# Mutating a nanobody against a Phrappuccinovirus minor tail protein

Our target is the minor tail protein of Phrappuccinovirus, or possibly one domain of it: MIMERPQTYREAADWFVEGKLTFDQLHDAMGYLPPPETRREPQSLADIYDIADEPRGPNSTFWIAVLETCGKITLDQLVELLETVAEIHR

Here is our starting nanobody, numbered sequentially along its chain: DVQLQESGGGLVQAGGSLRLSCAASGSIFSLDTMGWWRQAPGKEREFVARILYGIIIILADSVKGRFTISIDSAENTLALQMNRLKPEDTAVYYCFAFNELIYWGQGTQVTVSS

In silico complex, binder last:
Amino acid sequence: MIMERPQTYREAADWFVEGKLTFDQLHDAMGYLPPPETRREPQSLADIYDIADEPRGPNSTFWIAVLETCGKITLDQLVELLETVAEIHR
Amino acid sequence: DVQLQESGGGLVQAGGSLRLSCAASGSIFSLDTMGWWRQAPGKEREFVARILYGIIIILADSVKGRFTISIDSAENTLALQMNRLKPEDTAVYYCFAFNELIYWGQGTQVTVSS
Repeated sequence: MIMERPQTYREAADWFVEGKLTFDQLHDAMGYLPPPETRREPQSLADIYDIADEPRGPNSTFWIAVLETCGKITLDQLVELLETVAEIHR
Repeated sequence: DVQLQESGGGLVQAGGSLRLSCAASGSIFSLDTMGWWRQAPGKEREFVARILYGIIIILADSVKGRFTISIDSAENTLALQMNRLKPEDTAVYYCFAFNELIYWGQGTQVTVSS
């Protein structure tokens, strides 16, 4: 049938946790999702804390990294996903 | 775009020590994760150590108690202090970093002789 596609990294991560995507489908998504957000560069030590506290938008690869932190994927799997993002959007 | 350059590799006797450094082209404080992987010839790459958000240190079981990872903010470098080296630590060591995208250095050879 018609397959839904996640539109953001947050949505892809959520669907993976919910069992709606396999790992291979999550990996495929790294190939078609838009470029991830750009974070601003800190200009001071105070900036570092402010940037760290900023909420992450849905199109941040942070949400993919959270999968590894929560034990849903391995570190090797996380690196594989992130390498695909970097290869496409570098 | 972040560029990473490793240094400090070389040949050392078993039981010896080496200190690797990784210089980053941008501020290391803009990187969520920095760390080290290694790859021996004919083997899959292996995680060694990482620092998350400049605070949380995670080491592979095979190097706990022997390796230490740290950031030198004054030099804008990541360091890996490797003590009590064993022949099985022989590999090319790669610095990696992550902030939205993952970046890799070109690698530095570490050879530990018996």

Every structure and binding effect you'll meet is computed, so treat each as an informed guess that nobody has measured.

## Design 1: R50W+Y53M+N99L+E100I

So, R50W+Y53M+N99L+E100I versus our starting nanobody, the current lead: the variant is predicted to bind far more weakly.

In the lead, binder R50 forms a salt bridge with target E68, and binder E100, in CDR3, hydrogen-bonds to target S60 and T61. Binder Y53 and N99 only graze the surface. Tryptophan and isoleucine can't reproduce that charged chemistry, a plausible cause, but the variant has no reliable pose for us to inspect.

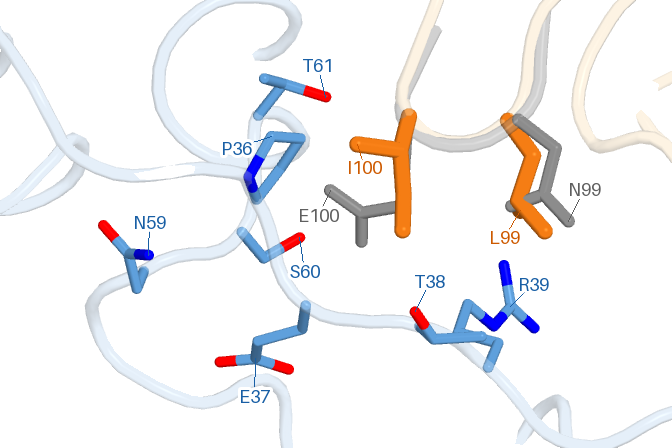
E100I and N99L are overlaid on the earlier pose near target R39, S60 and T61, with old side chains gray, new ones orange and target residues blue. Each close-up shows one of several predicted models, with close polar atoms joined by dashes; the text follows the consensus of the predictions, so the two can differ.

## Design 2: F29Y+E100R+L101R+I102V

The change is F29Y+E100R+L101R+I102V. The predicted hold on the target? Far looser.

Binder F29 ordinarily rests on target I48, while binder L101 and I102 lie along a target helix, between V79 and A86. No trustworthy complex emerges here. Arginine reverses the charge at 100 and puts a charge on a greasy patch at 101, and either could be costly.

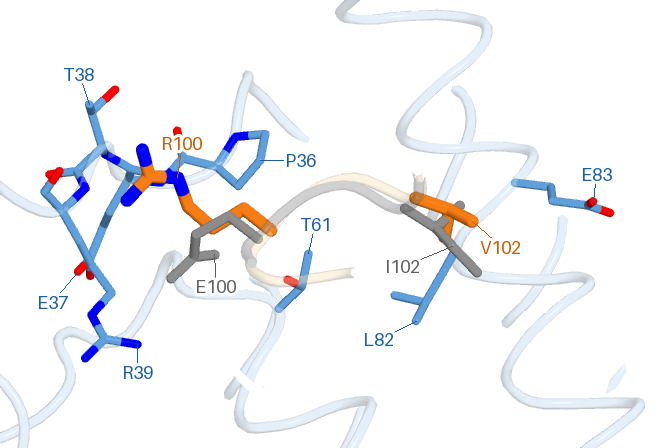
E100R and I102V are overlaid on the earlier pose beside target E37, T61, L82 and E83.

## Design 3: I102M

If the binder takes on I102M alone, we expect its engagement with the target to be impaired.

The isoleucine sits against target V79, L82 and E83. Methionine keeps V79 and L82 but lets go of E83. Both side chains are hydrophobic, so perhaps the flexible, unbranched one simply fits this helix less snugly.

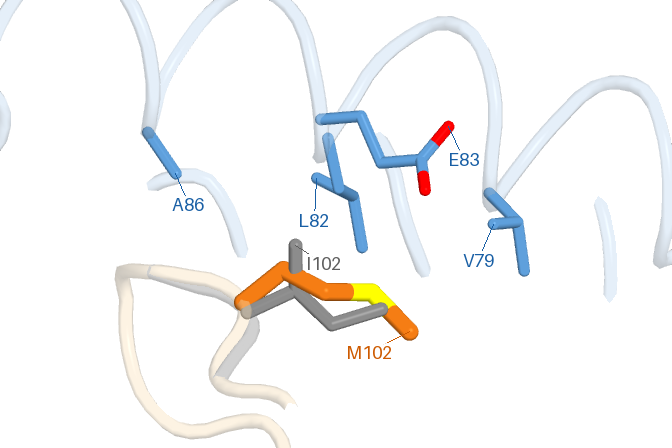
I102M appears with target V79, L82, E83 and A86.

## Design 4: S30Y+N99D+E100W+I102K

Now S30Y+N99D+E100W+I102K versus the current lead: modelled binding is much weaker.

We can't place this variant with any confidence. A bulky ring replaces binder S30, which touched target P42, the hydrogen-bonding carboxylate at 100 is gone, and lysine brings charge to the largely hydrophobic site at 102. The blame could lie with any of the mutations.

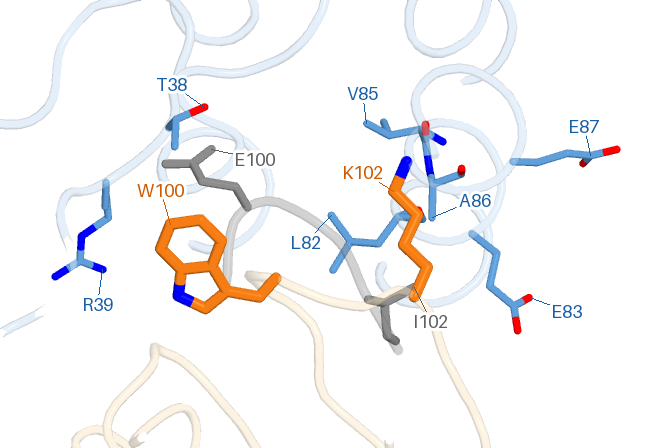
E100W and I102K are overlaid on the earlier pose near target R39, L82 and E83.

## Design 5: F98Y

The mutation is F98Y. Its computed effect on the binder's hold: tighter.

Binder F98, in CDR3, nestles against target T61, A65 and L82. Tyrosine keeps the ring against A65 and L82 and adds hydrogen bonds to the side chain and backbone of T61. Binder E100 meanwhile stops leaning on target E37. The site seems to suit an aromatic ring with a polar group, and we carry F98Y forward.

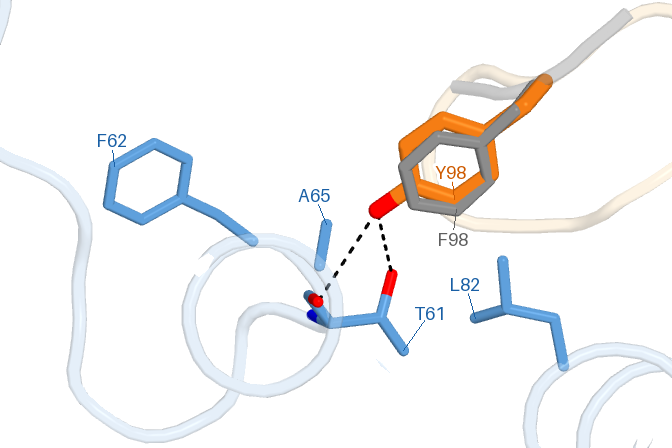
F98Y is shown among target T61, F62, A65 and L82.

## Design 6: D32R+Y98S+E100D+L101V

Give the current lead D32R+Y98S+E100D+L101V, and engagement is predicted to be severely impaired.

Binder D32, in CDR1, pairs with target R39, which an arginine would probably repel. The other mutations all shorten CDR3 side chains that reach target T61 or V85. Without a dependable pose, we can't separate lost reach from reversed charge.

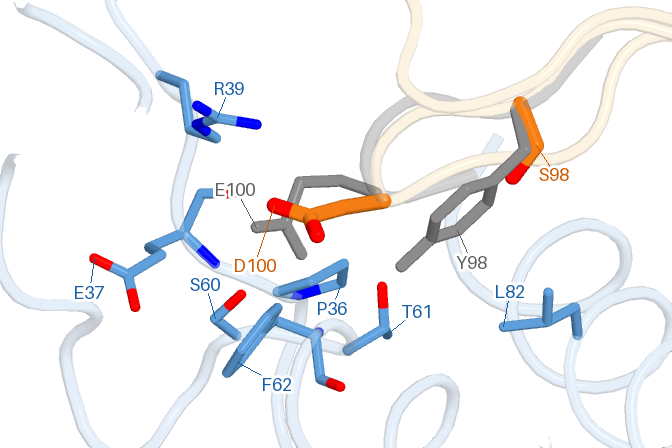
E100D and Y98S are overlaid on the earlier pose by target S60, T61, F62 and L82.

## Design 7: F29L+T33M+Y98W+I102L

So, F29L+T33M+Y98W+I102L against the current lead: the variant is predicted to bind tighter.

Binder W98 still hydrogen-bonds to target T61 and covers A65 and L82, and its larger ring also presses on T61 and F62. Binder L102 gives up target V79, keeps L82 and E83, and gains a backbone hydrogen bond to R90. Elsewhere, binder Y53 settles onto target F62, and binder L101 onto target R90.

Binder L29 just brushes target I48, as the phenylalanine did, and binder M33 newly skims target L78. That makes CDR3 the likelier source of the gain, though no mutation is isolated. All four go into the new lead.

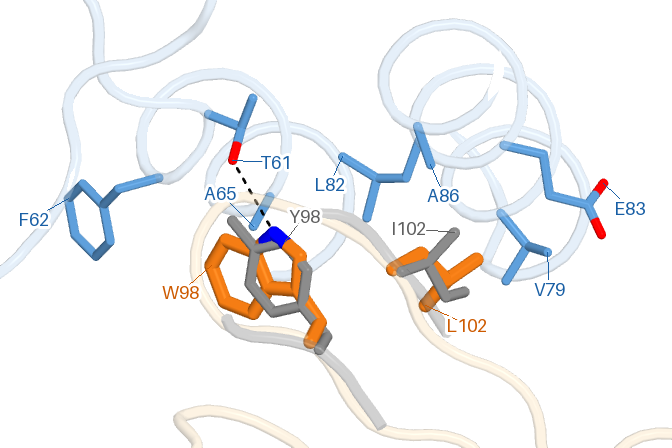
Y98W and I102L appear with target T61, F62, A65, L82 and E83.

## Design 8: L101G

Next comes L101G. The modelled hold on the target: far looser.

The leucine spans target P36, V85 and R90, and with glycine there's no convincing bound arrangement. This single mutation suggests that the side chain is an anchor, although glycine may also make the loop too floppy.

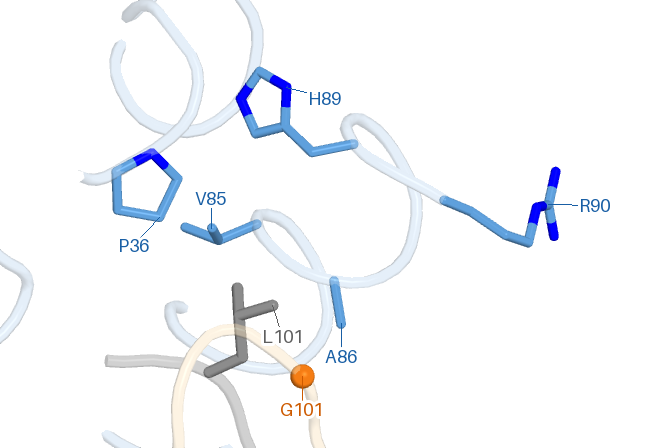
L101G is shown beside target P36, V85 and R90.

## Design 9: L102D

If the binder takes on L102D, its engagement is expected to suffer badly.

Yet aspartate keeps the leucine's contacts with target L82, E83 and R90, and even adds a salt bridge to R90. The catch is that it puts a negative charge close to E83. That repulsion, plus the cost of stripping water from a carboxylate, probably outweighs the new bridge.

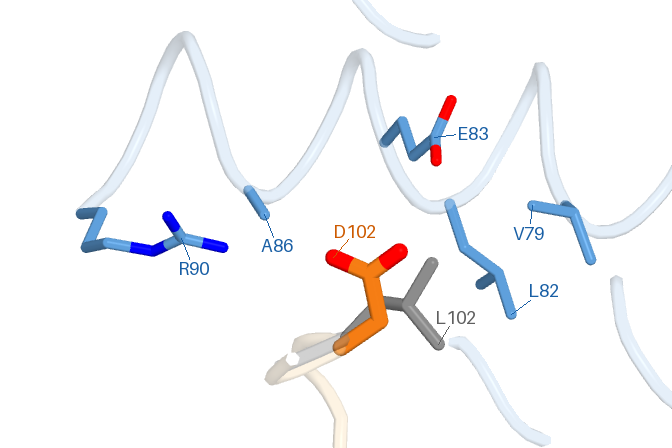
L102D sits among target V79, L82, E83 and R90.

## Design 10: D32L

How does D32L compare with the current lead? It binds more weakly in the prediction.

The aspartate's salt bridges to target R39 and R56 give way to glancing contact with I48 and R56. Binder L29 picks up target S44 and L45, and binder I55 finds target Y49. But binder Y53 leaves target F62, and binder W98 no longer presses on target T61. The added packing apparently can't repay those losses.

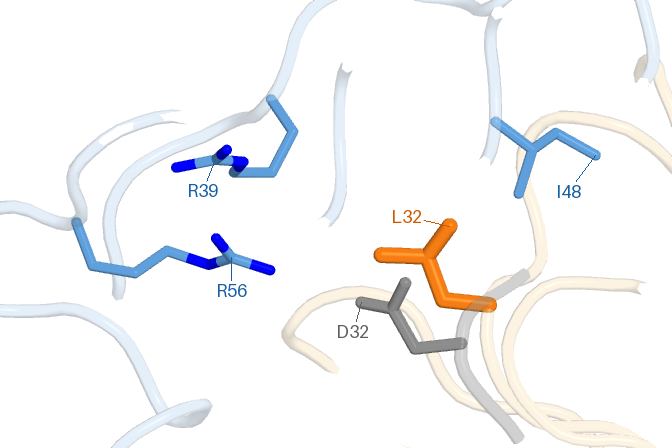
D32L is shown with target R39, I48 and R56.

## Design 11: L29M+D32Y+N99R+L101T

Here the change is L29M+D32Y+N99R+L101T, and the computed grip is much looser.

No credible pose comes back, so we reason from the lead. Tyrosine removes the charge at 32, arginine at 99 could repel target R39, and threonine offers target P36 and V85 less hydrophobic surface than leucine does.

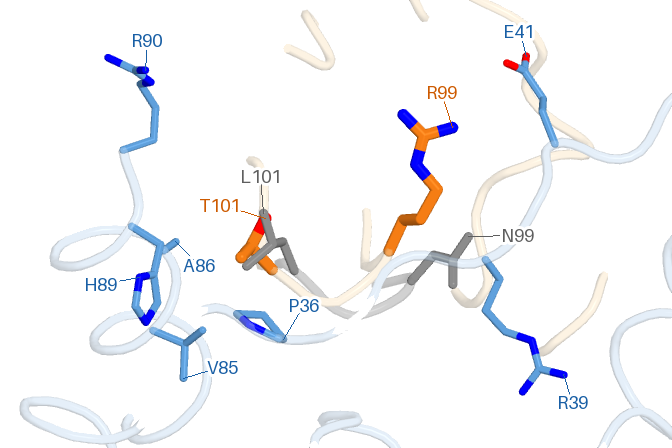
L101T and N99R appear near target P36, R39, V85 and R90.

## Design 12: D32N+M33L+Y53P+L102F

With D32N+M33L+Y53P+L102F, we expect engagement to be greatly impaired.

Asparagine can't form the salt bridges of binder D32, and proline removes the CDR2 ring that lies on target F62. Phenylalanine at 102 might crowd target L82 and E83. These remain guesses, because the variant's placement is uncertain.

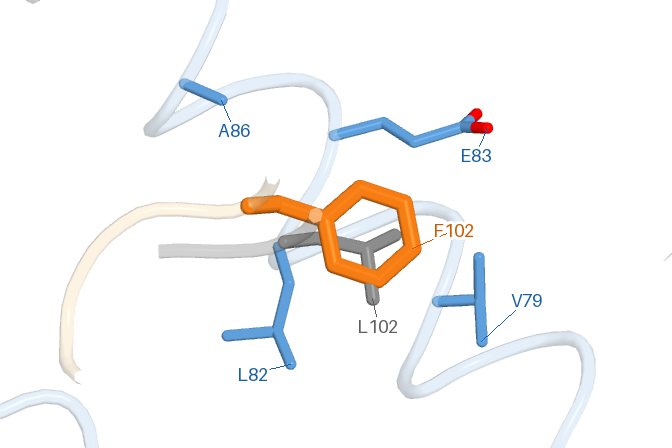
L102F is drawn with target V79, L82, E83 and A86.

## Design 13: R50K+Y53W+N99P+E100T

Set R50K+Y53W+N99P+E100T beside the current lead, and predicted binding is far weaker.

Again we have no settled complex. Lysine keeps the charge that pairs with target E68, but changes its geometry. Proline could bend CDR3, and threonine may be too short to reach target S60 and T61 as the glutamate does.

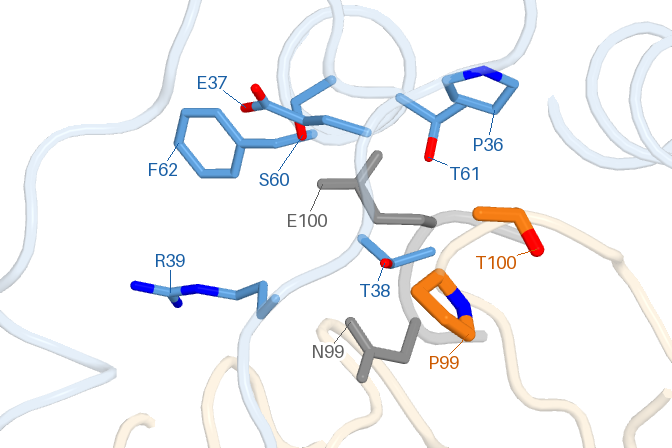
E100T and N99P are shown near target R39, S60 and T61.

## Design 14: L101F

The mutation is L101F. The predicted hold: about the same, neither clearly tighter nor looser.

Phenylalanine retains target P36, V85 and R90 and adds A86 and H89. Binder D1 gains a salt bridge to target R90, and binder E100 is no longer close to the like charge of target E37. The contacts don't explain why this brings no clear gain. The lead keeps its leucine.

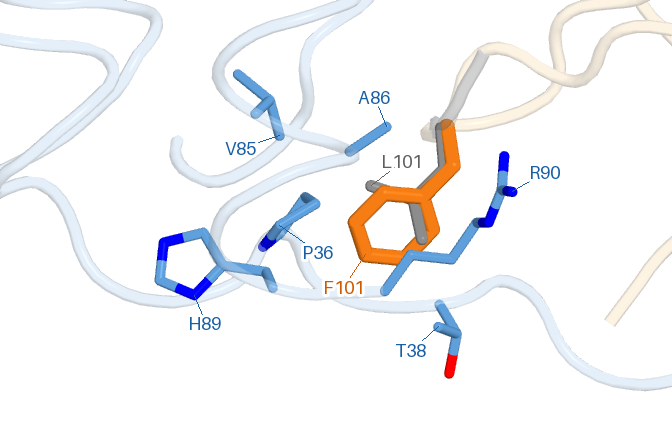
L101F appears among target P36, V85, A86, H89 and R90.

## Design 15: E100G

If the binder takes on E100G, its modelled engagement falls sharply.

The glutamate lies against target P36 and hydrogen-bonds to S60 and T61. Glycine removes any repulsion from nearby target E37, yet the binder finds no well-defined pose. Presumably those hydrogen bonds, and the loop shape supporting them, matter far more than the awkward neighbour.

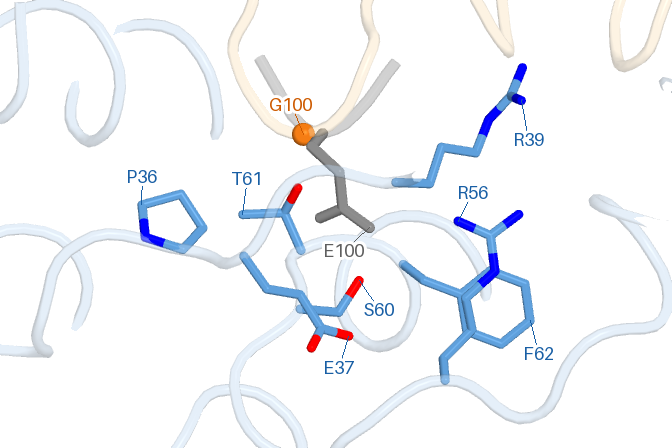
E100G is shown with target P36, E37, S60 and T61.

## Design 16: D32L+Y53Q+W98D+Y103H

So, D32L+Y53Q+W98D+Y103H versus the current lead: much weaker computed binding.

We've seen D32L cost something alone. Now binder Y53 and Y103, which rest on target F62 and R90 respectively, change too, and a small acid replaces the tryptophan facing target A65 and L82. That looks like a poor match, but there's no reliable pose to confirm it.

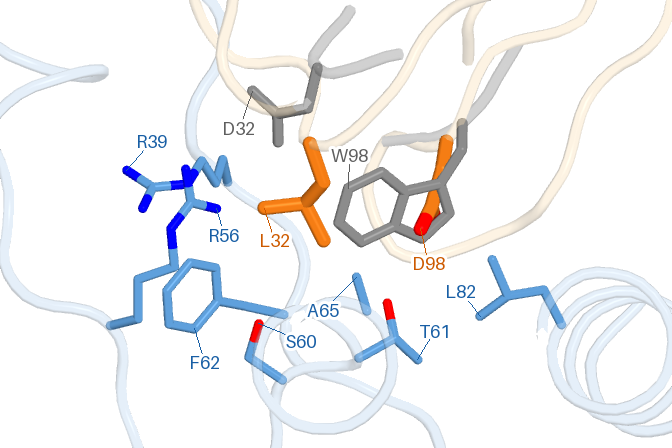
W98D and D32L appear with target R39, R56, T61, F62 and L82.

## Design 17: D32Y+N99L+L102A+Y103N

The change is D32Y+N99L+L102A+Y103N. The expected hold on the target: far looser.

Binder Y32 trades the salt bridges for a hydrogen bond to target S60 and contact with F62, while binder L99 sits more firmly on target R39. Binder A102 keeps only target L82, and binder positions 101, 102 and 103 all release target R90. The new contacts seem a poor exchange for the old.

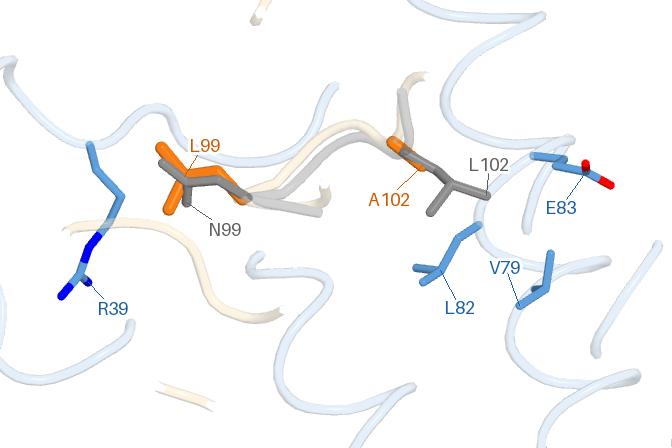
L102A and N99L are shown near target R39, V79, L82 and E83.

## What this target wants from a binder

Our best is design 7, predicted to bind far better than the start. It carries F29L+T33M+F98W+I102L, with position 98 reached by way of tyrosine.

Here is its sequence: DVQLQESGGGLVQAGGSLRLSCAASGSILSLDMMGWWRQAPGKEREFVARILYGIIIILADSVKGRFTISIDSAENTLALQMNRLKPEDTAVYYCFAWNELLYWGQGTQVTVSS

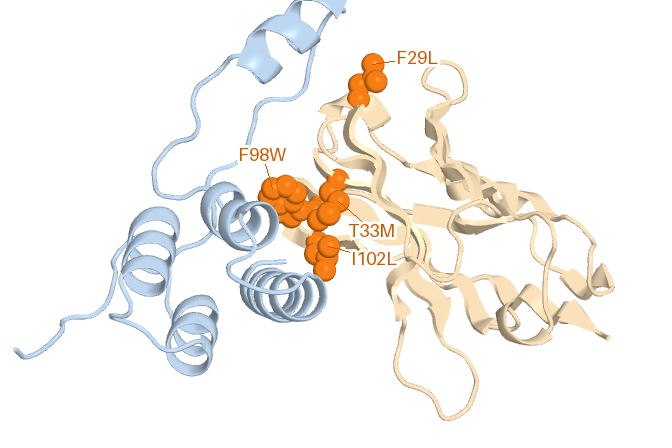
The whole final complex shows the target in pale blue and the binder in pale orange, with side chains that differ from the start as orange spheres.

The predictions favor an interface centred on CDR3. At binder position 98, they favor an aromatic that can hydrogen-bond to target T61 while covering A65 and L82. At 100, they favor glutamate for target S60 and T61, and every design that replaces it fares far worse. Position 101 suits a large hydrophobe, leucine or phenylalanine, against target P36 and V85. Position 102 suits a branched one, leucine or isoleucine, against target L82 and E83.

Around that core, the best model pairs binder D32 with target R39 and R56, binder R50 with target E68, and binder R45 with target E83. Binder Y53 and Y103 lie on target F62 and R90. In the binder's framework, W37 and F47 cover target L75, and W104 hydrogen-bonds to target E83. Of these surrounding residues, only D32 is tested alone.

Finally, the predictions argue against glycine at binder 100 or 101, an acid at 102, and giving up the negative charge at 32. Extra contacts alone don't guarantee a predicted gain, so always ask what a mutation takes away.